# Fitting a helical minibinder to an HPt domain

The starting design is a 72-residue minibinder that lays two helices against an HPt domain-containing protein from Roseobacteraceae. Every structure and every verdict on binding here comes from computational prediction rather than measurement.

Target sequence: MIHETQGLPGVDRIQTRFLDMLKDRQATIANLALGAWEGDTVEDINESLTQARGILHQIAATAGSISFDDLGATARACGLKIDDHLKGPDADLALCPGELVLYMDHFVQSCGALIEQHPQLVRV

Starting design: NFGIDLDLVTTEEEFNAAKKRFKEIYKERVEFIEKNAASEDEAQRLINELFGDFARGAGEFQQRLREIRAAQ

Structure prediction before any mutation:
Amino acid sequence: MIHETQGLPGVDRIQTRFLDMLKDRQATIANLALGAWEGDTVEDINESLTQARGILHQIAATAGSISFDDLGATARACGLKIDDHLKGPDADLALCPGELVLYMDHFVQSCGALIEQHPQLVRV
Amino acid sequence: NFGIDLDLVTTEEEFNAAKKRFKEIYKERVEFIEKNAASEDEAQRLINELFGDFARGAGEFQQRLREIRAAQ
């Protein structure tokens, strides 16, 4: 009945490992958003955003293969918003838009929701 | 926005000071949660709620900056 999400050998273990990594990744993205928003130079701001985009891209590329499609879609949308900023006219300003922080927050909240849906399903 | 009254912030210098204070308050509240939460799972949940509050405040800061610059 739920073979597709947990019936295959090893899928639960892969999902558990992904969620453990996601705890660290979402915290890193929150810290990168904070760093970008408070950054003093174009270089520091855009490096923080570029690092966050890299993490989001990796999540977008992999989450669907383990049935976390909605999280993958959210990661992709957030990454595209970061790309729009970095490619846009404001990327040369020493200013991270608060609206970009809101997109990054939406991703962070999606991570929290997913983690709460699997609160210790495969632990000892 | 952690009690910072942006209506009182009328210059870019004051804006930058308020922004720095807003970040400092966020960091202090994260540290408080980490020290006092009953479990790592509870700490993570509370920090996610706090980050949501931070992000909404960042949006308000952006809007205030637009108003300050428009007023010249």

The binder's first helix brings Lys19, Phe22, Lys23 and Tyr26 to the target's Leu34, Trp37 and Glu38. Its second helix lays Phe51, Phe54, Ala55, Ala58 and Phe61 across a largely hydrophobic surface that includes the target's Ala30, Trp37, Val101 and Val108. Further along, binder Gln62 hydrogen-bonds to the backbone of target Gly98, and binder Arg66 forms a salt bridge with target Glu99.

Each variant carries one mutation in the binder and is compared with the template, the best design up to that point.

## 1. What happens to predicted binding when the binder carries F22L?

Binding probably improves. Phe22, on the binder's first helix, rests against the target's Trp37, and leucine keeps that contact. Since the partner is unchanged, the contacts alone don't explain the gain, though a smaller hydrophobic side chain may fit more comfortably beside the bulky indole ring. This variant becomes the template.

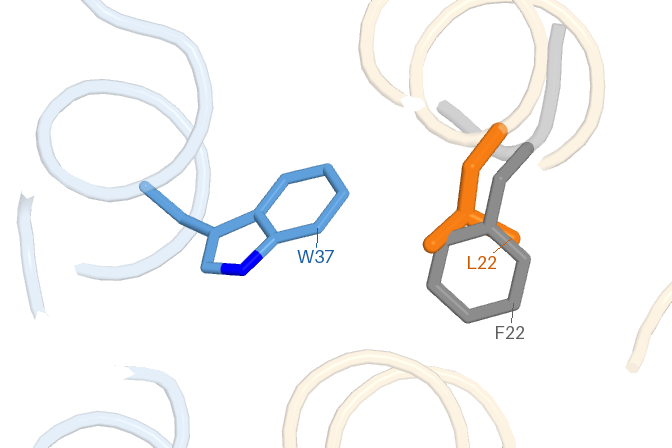
F22L beside target Trp37, with the old side chain in gray, the new one in orange and the target's residues in blue. Here and below, any dashes link polar atoms that lie close in one sampled model; the text goes by what most predictions agree on, which may be fewer bonds.

## 2. Would L22P hurt how this binder sticks to the target?

Yes, it's predicted to hurt. Proline gives up leucine's contact with target Trp37 and only grazes Glu38. On the second helix, binder Leu65 also loses its contact with target Leu95. Proline has less reach and cannot donate a backbone hydrogen bond, so it may both uncover the tryptophan and distort the first helix. Leu22 stays.

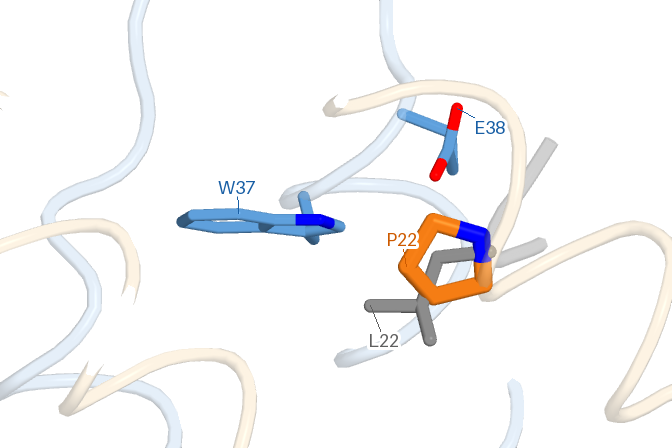
L22P with target Trp37 and Glu38.

## 3. Is the F54I variant predicted to strengthen or weaken binding?

It is predicted to weaken it greatly. Phe54 reaches from the binder's second helix to the target's Leu34, Trp37 and Val101, bridging two target helices. With isoleucine, the prediction cannot place the binder with any confidence. Being hydrophobic is apparently not enough here: a shorter side chain that branches near the backbone probably cannot fill the space a flat ring does.

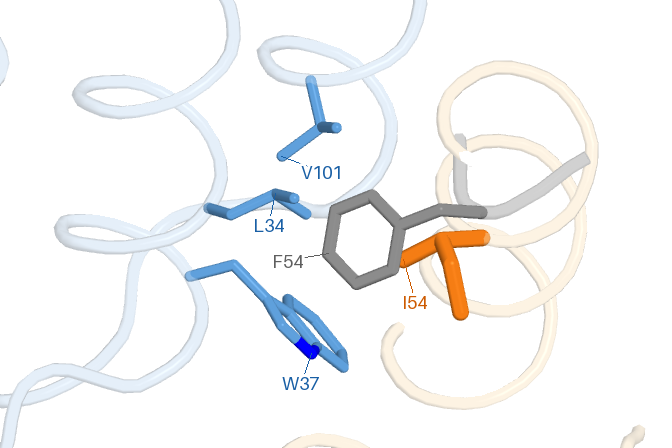
F54I among target Leu34, Trp37 and Val101.

## 4. Is A58R likely to make the binder stickier toward the target?

No, it is likely far less sticky. Ala58, one turn along from Phe54, tucks its methyl group against target Trp37 and Val101. The arginine variant yields no reliable model of the complex. A plausible reading is that the helix runs very close to the target here, leaving little room for a long side chain and a poor environment for its charge.

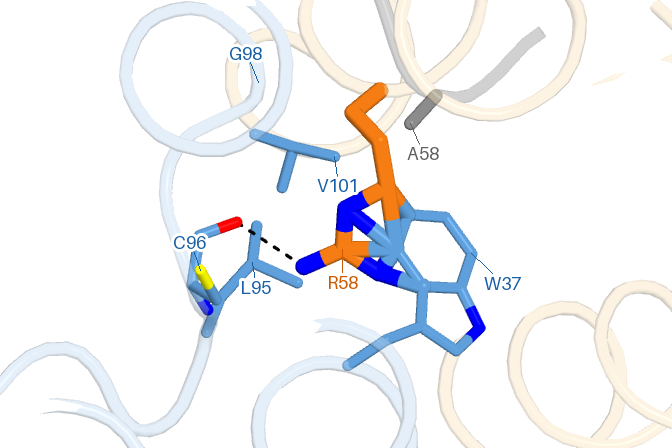
A58R with target Trp37, Leu95, Gly98 and Val101.

## 5. Would the L65A variant hurt the binder's predicted grip?

Yes, it is expected to weaken binding sharply. In the template, Leu65 sits late in the second helix and meets Leu95 on a target loop. Alanine keeps no consistent contact with the target. The penalty is large for such a modest patch, so the leucine may also support the binder's own fold, although the interface contacts cannot show that.

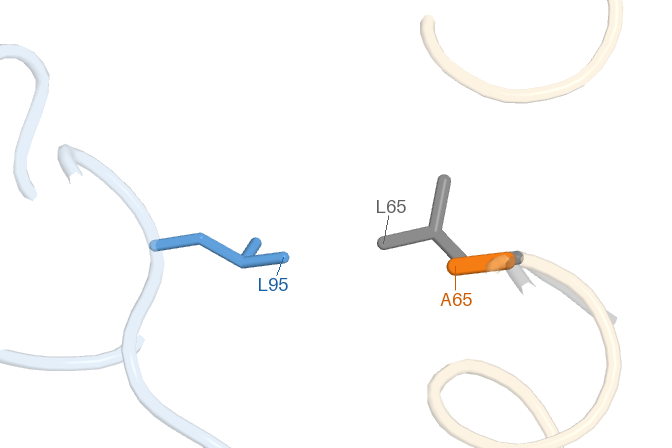
L65A near target Leu95.

## 6. Would F51K leave the binder binding any differently from the template?

Yes, much more weakly, according to the prediction. Phe51, on the second helix, covers the target's Ala30, Ala33, Asp105 and Val108. With lysine, it becomes uncertain where the binder sits at all. The nearby aspartate might look like a partner for a positive charge, but the rest of the patch is nonpolar and probably needs the cover of a broad ring. The template still carries only F22L.

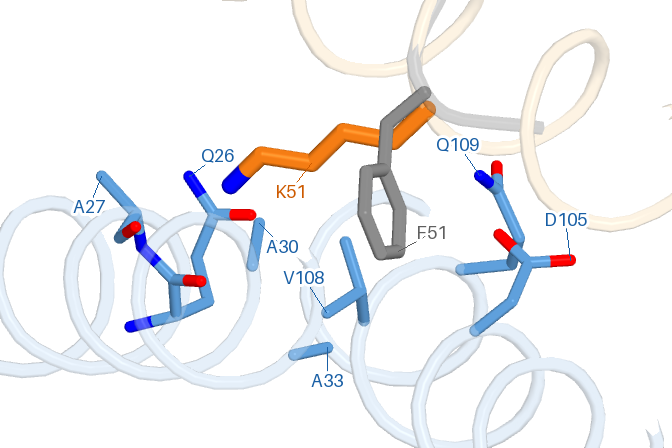
F51K, laid onto the earlier design's pose, with target Ala30, Ala33, Asp105 and Val108.

## 7. What happens to predicted binding when the binder carries Q44F?

Binding probably improves. Gln44, early in the second helix, leans on the target's Lys23. Phenylalanine keeps that contact and extends to target Gln26, Gly112 and Ile115. Glycine has no side chain, so it leaves a flat place where a ring can lie, with isoleucine as a hydrophobic neighbor. Covering this extra surface likely accounts for the gain, and Q44F joins F22L in the template.

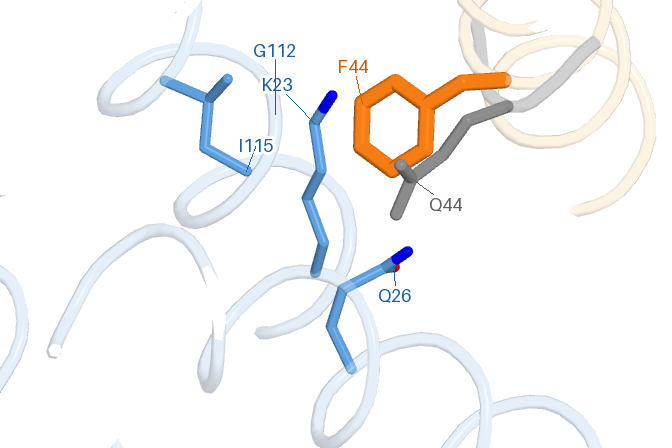
Q44F with target Lys23, Gln26, Gly112 and Ile115.

## 8. Would A58P hurt how this binder sticks to the target?

Yes, it's predicted to hurt badly. Alanine's snug contact with target Trp37 and Val101 gives way to a complex that cannot be modelled confidently. Proline is far smaller than arginine, but its ring crowds the preceding turn and interrupts the helix's hydrogen bonds. Together, the two variants suggest that position 58 needs a residue that is both compact and comfortable in a helix.

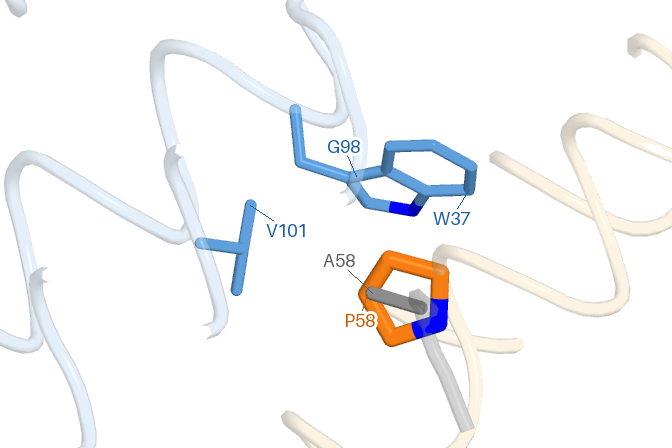
A58P with target Trp37, Gly98 and Val101.

## 9. Is the F54D variant predicted to strengthen or weaken binding?

It is predicted to weaken it severely. As with isoleucine, no dependable binding arrangement emerges. Aspartate removes the ring that spans target Leu34, Trp37 and Val101, and offers a charge that would be costly to bury among them. Since a hydrophobic replacement also fares so poorly, the size and shape of Phe54 seem to matter along with its dislike of water.

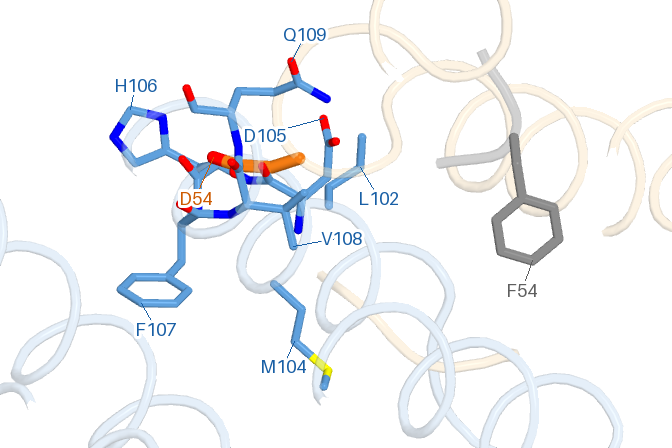
F54D, laid onto the earlier design's pose, with target residues including Leu102, Asp105, Val108 and Gln109.

## 10. Is K23G likely to make the binder stickier toward the target?

Yes, it is likely much stickier. The binder's Lys23, on the first helix, lies against target Leu34 and Glu38 without a salt bridge. Glycine only brushes those residues and Trp37, but binder Lys27, one turn away, now forms a salt bridge with Glu38.

The long side chain may have been in the way, so that removing it lets the helix settle and a better-placed lysine reach the acid. The template now carries F22L+K23G+Q44F.

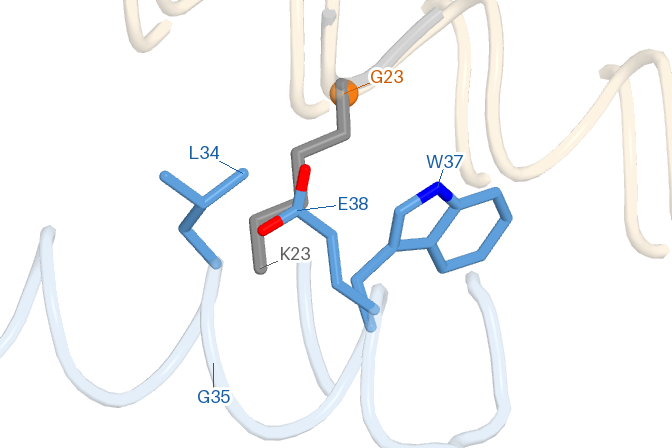
K23G with target Leu34, Trp37 and Glu38.

## 11. Would the G52A variant hurt the binder's predicted grip?

No, binding should hold steady. Gly52, on the second helix, makes only glancing contact with target Asp105 and Gln109, and alanine does the same. Alanine generally favors a helix more than glycine does, but no benefit shows here. The methyl group seems to find room without finding anything useful to do, and the template keeps Gly52.

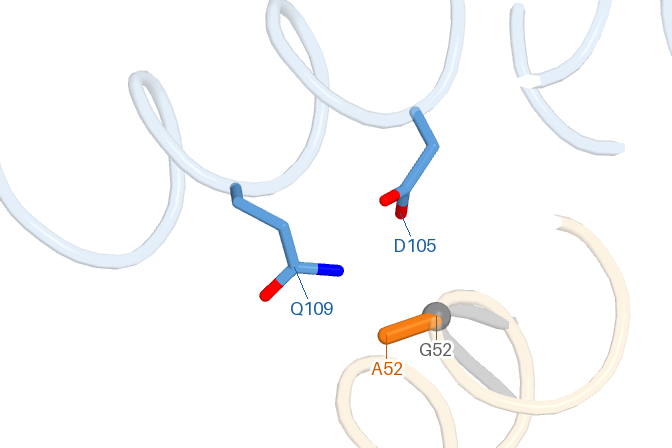
G52A near target Asp105 and Gln109.

## 12. Would K27R leave the binder binding any differently from the template?

No, the prediction is essentially the same. Binder Lys27 lies along target Leu34 and pairs with Glu38. Arginine preserves both interactions and rests more closely against the glutamate. Either residue supplies a hydrocarbon stem for the leucine and a positive tip for the acid, which probably explains why they are interchangeable. Lys27 stays.

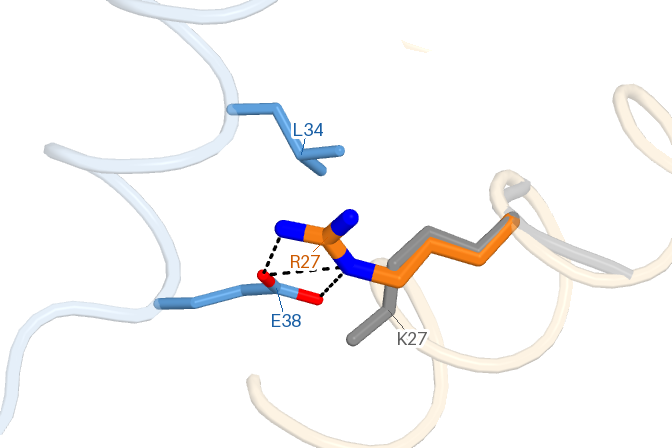
K27R with target Leu34 and Glu38.

## 13. What happens to predicted binding when the binder carries F51N?

Binding probably deteriorates. Where phenylalanine sits firmly on the patch around target Ala30 and Val108, asparagine only skims Ala30, Asp105, Val108 and Gln109. The salt bridge between binder Asp41 and target Lys23 also disappears. A short polar side chain likely leaves the patch poorly covered, and the effect seems to carry toward the start of the second helix.

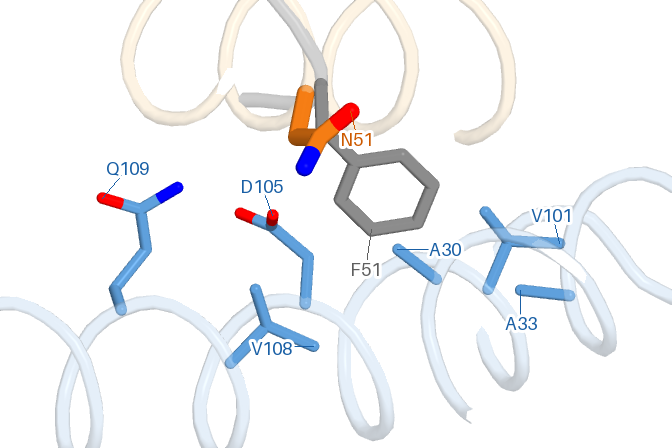
F51N with target Ala30, Ala33, Asp105, Val108 and Gln109.

## 14. Would F15K hurt how this binder sticks to the target?

Yes, it's predicted to hurt. Phe15, on the first helix, has just a light contact with target Leu95, and lysine makes no lasting contact with the target. So small a change hardly explains the result. The ring may help hold the binder's helices together or shelter the hydrophobic edge near Leu95, jobs that a charged side chain would do poorly.

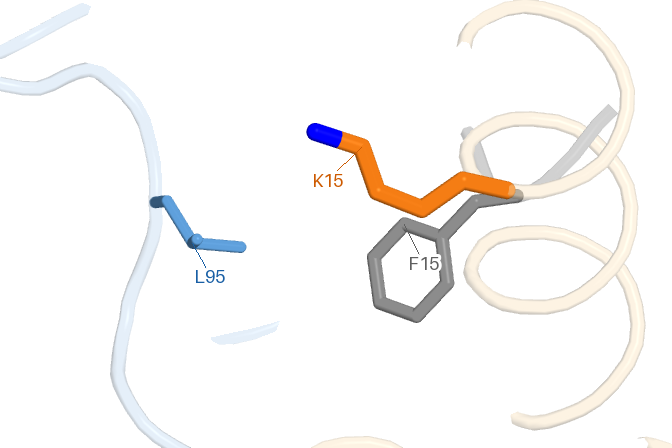
F15K near target Leu95.

## 15. On the current template, is F51K predicted to strengthen or weaken binding?

It is again predicted to weaken it greatly. With Q44F and K23G present, the lysine can be placed: it hydrogen-bonds to target Gln26 and touches Ala30. But the ring's contacts with Ala33, Asp105 and Val108 are gone. Binder Asp41 also loses its salt bridge to target Lys23, and binder Phe44 loses contact with Gln26. The new hydrogen bond appears to be a poor trade for all of that.

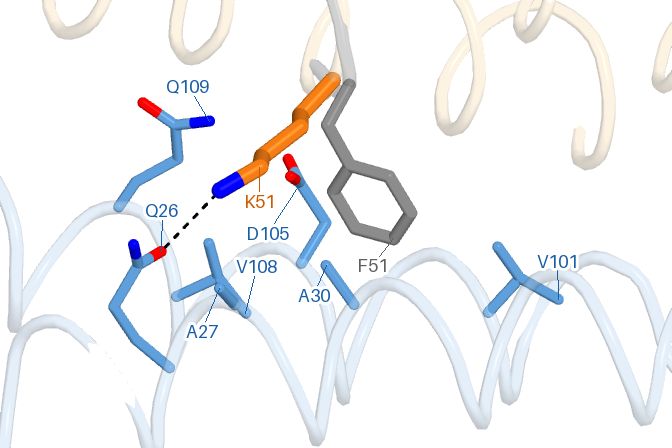
F51K with target Gln26, Ala30, Asp105 and Val108.

## 16. Is F51R likely to make the binder stickier toward the target?

No, it is likely less sticky. Arginine also hydrogen-bonds to target Gln26, and it lies against Ala27 and Ala30. It gives up the ring's hold on Ala33, Asp105 and Val108, and the bridge from binder Asp41 to target Lys23 breaks again. The penalty is milder than with lysine, but every polar replacement tried points to a site that prefers a broad nonpolar side chain.

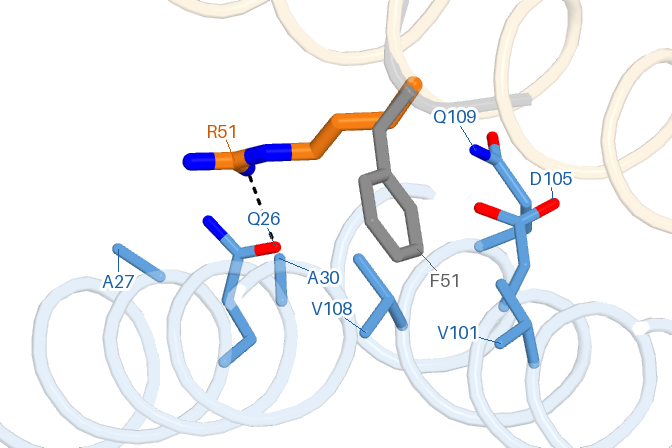
F51R with target Gln26, Ala27, Ala30, Asp105 and Val108.

## 17. Would the G52K variant hurt the binder's predicted grip?

No, binding should stay about level. Lysine turns glycine's faint contacts with target Asp105 and Gln109 into fuller ones, though it forms no salt bridge with the aspartate. Position 52 accepts both alanine and lysine, which suggests that it faces a polar rim with access to water. Extra contact there brings no predicted reward, so Gly52 remains.

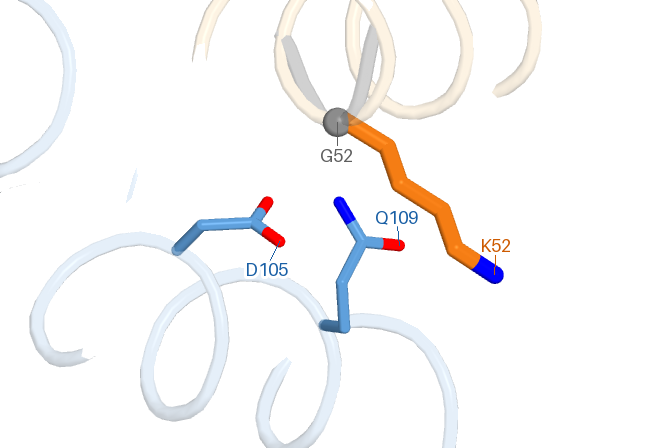
G52K with target Asp105 and Gln109.

## 18. Would G23N leave the binder binding any differently from the template?

No, it is expected to bind about as well. Asparagine replaces glycine's light contacts around target Leu34, Trp37 and Glu38 with a hydrogen bond to Trp37. Meanwhile, binder Lys19 loses a backbone hydrogen bond to Trp37 and its contact with Leu95, and binder Lys20 loses a salt bridge to target Asp40. The gain and losses may cancel out. Position 23 apparently has room for a short side chain, but the template keeps glycine.

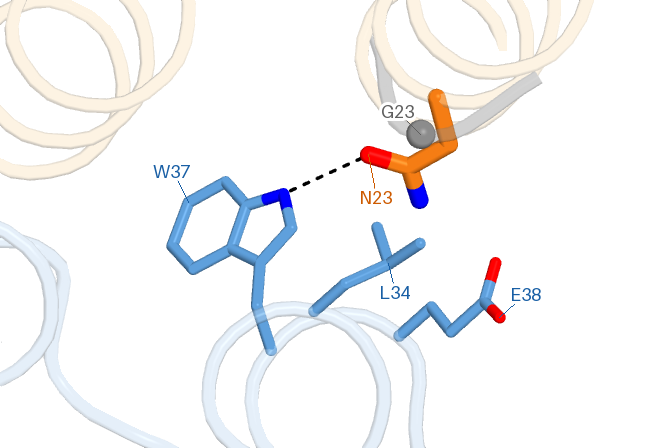
G23N with target Leu34, Trp37 and Glu38.

## 19. What happens to predicted binding when the binder carries F44W?

Binding probably stays level. Like phenylalanine, tryptophan lies against target Lys23, Gly112 and Ile115. It also reaches Glu116 and hydrogen-bonds to target Gln26, which gains a hydrogen bond from binder Asn48 as well. Phenylalanine may already cover the useful surface, and hydrogen bonds that merely replace ones to water often add little. Phe44 stays.

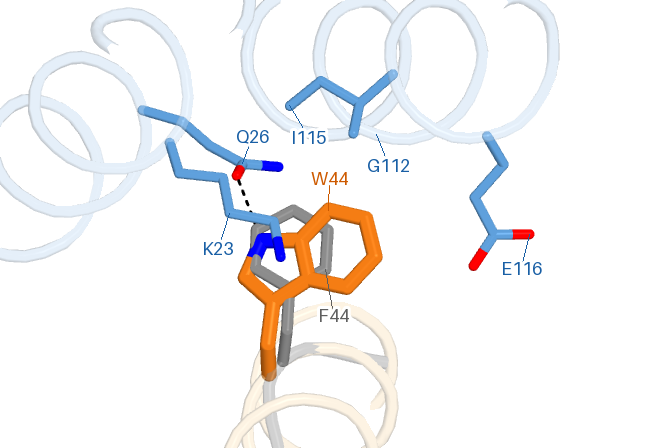
F44W with target Lys23, Gln26, Gly112, Ile115 and Glu116.

## What this target wants from a binder

The best design is F22L+K23G+Q44F. It is predicted to bind far better than the starting design, and its interface is modelled with confidence.

Final design: NFGIDLDLVTTEEEFNAAKKRLGEIYKERVEFIEKNAASEDEAFRLINELFGDFARGAGEFQQRLREIRAAQ

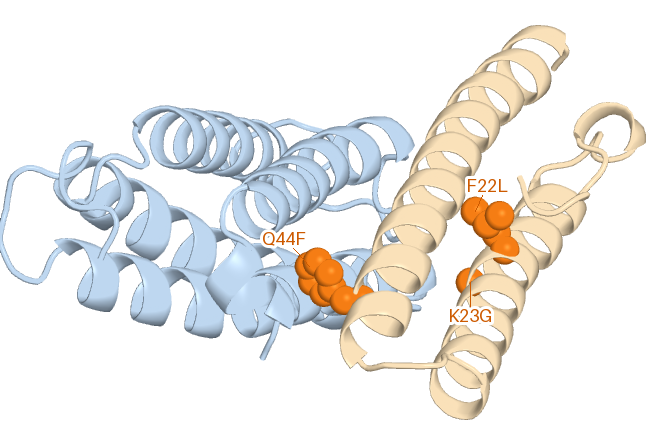
The whole final complex, with the target in pale blue, the binder in pale orange and the side chains that differ from the start as orange spheres.

The predictions favor a hydrophobic center on the binder's second helix: Phe51 over target Ala30, Ala33 and Val108, Phe54 across Leu34, Trp37 and Val101, and a compact Ala58 against Trp37 and Val101. At the ends, they favor an aromatic ring at binder position 44, over target Gly112 and Ile115, and leucine at 65. Binder Asn48, Gln62 and Arg66 add polar links to target Gln109, Gly98 and Glu99, though no variant tests them.

On the first helix, the predictions favor leucine at 22 beside target Trp37, a small residue such as glycine or asparagine at 23, and lysine or arginine at 27 to meet target Glu38. Binder Phe15 is worth keeping despite its slight contact.

They argue against polar or charged residues at binder positions 51 and 54, isoleucine at 54, arginine at 58, proline at 22 or 58, alanine at 65, and lysine at 15 or 23. Position 52 is forgiving, but extra contacts along that polar rim bring no predicted gain.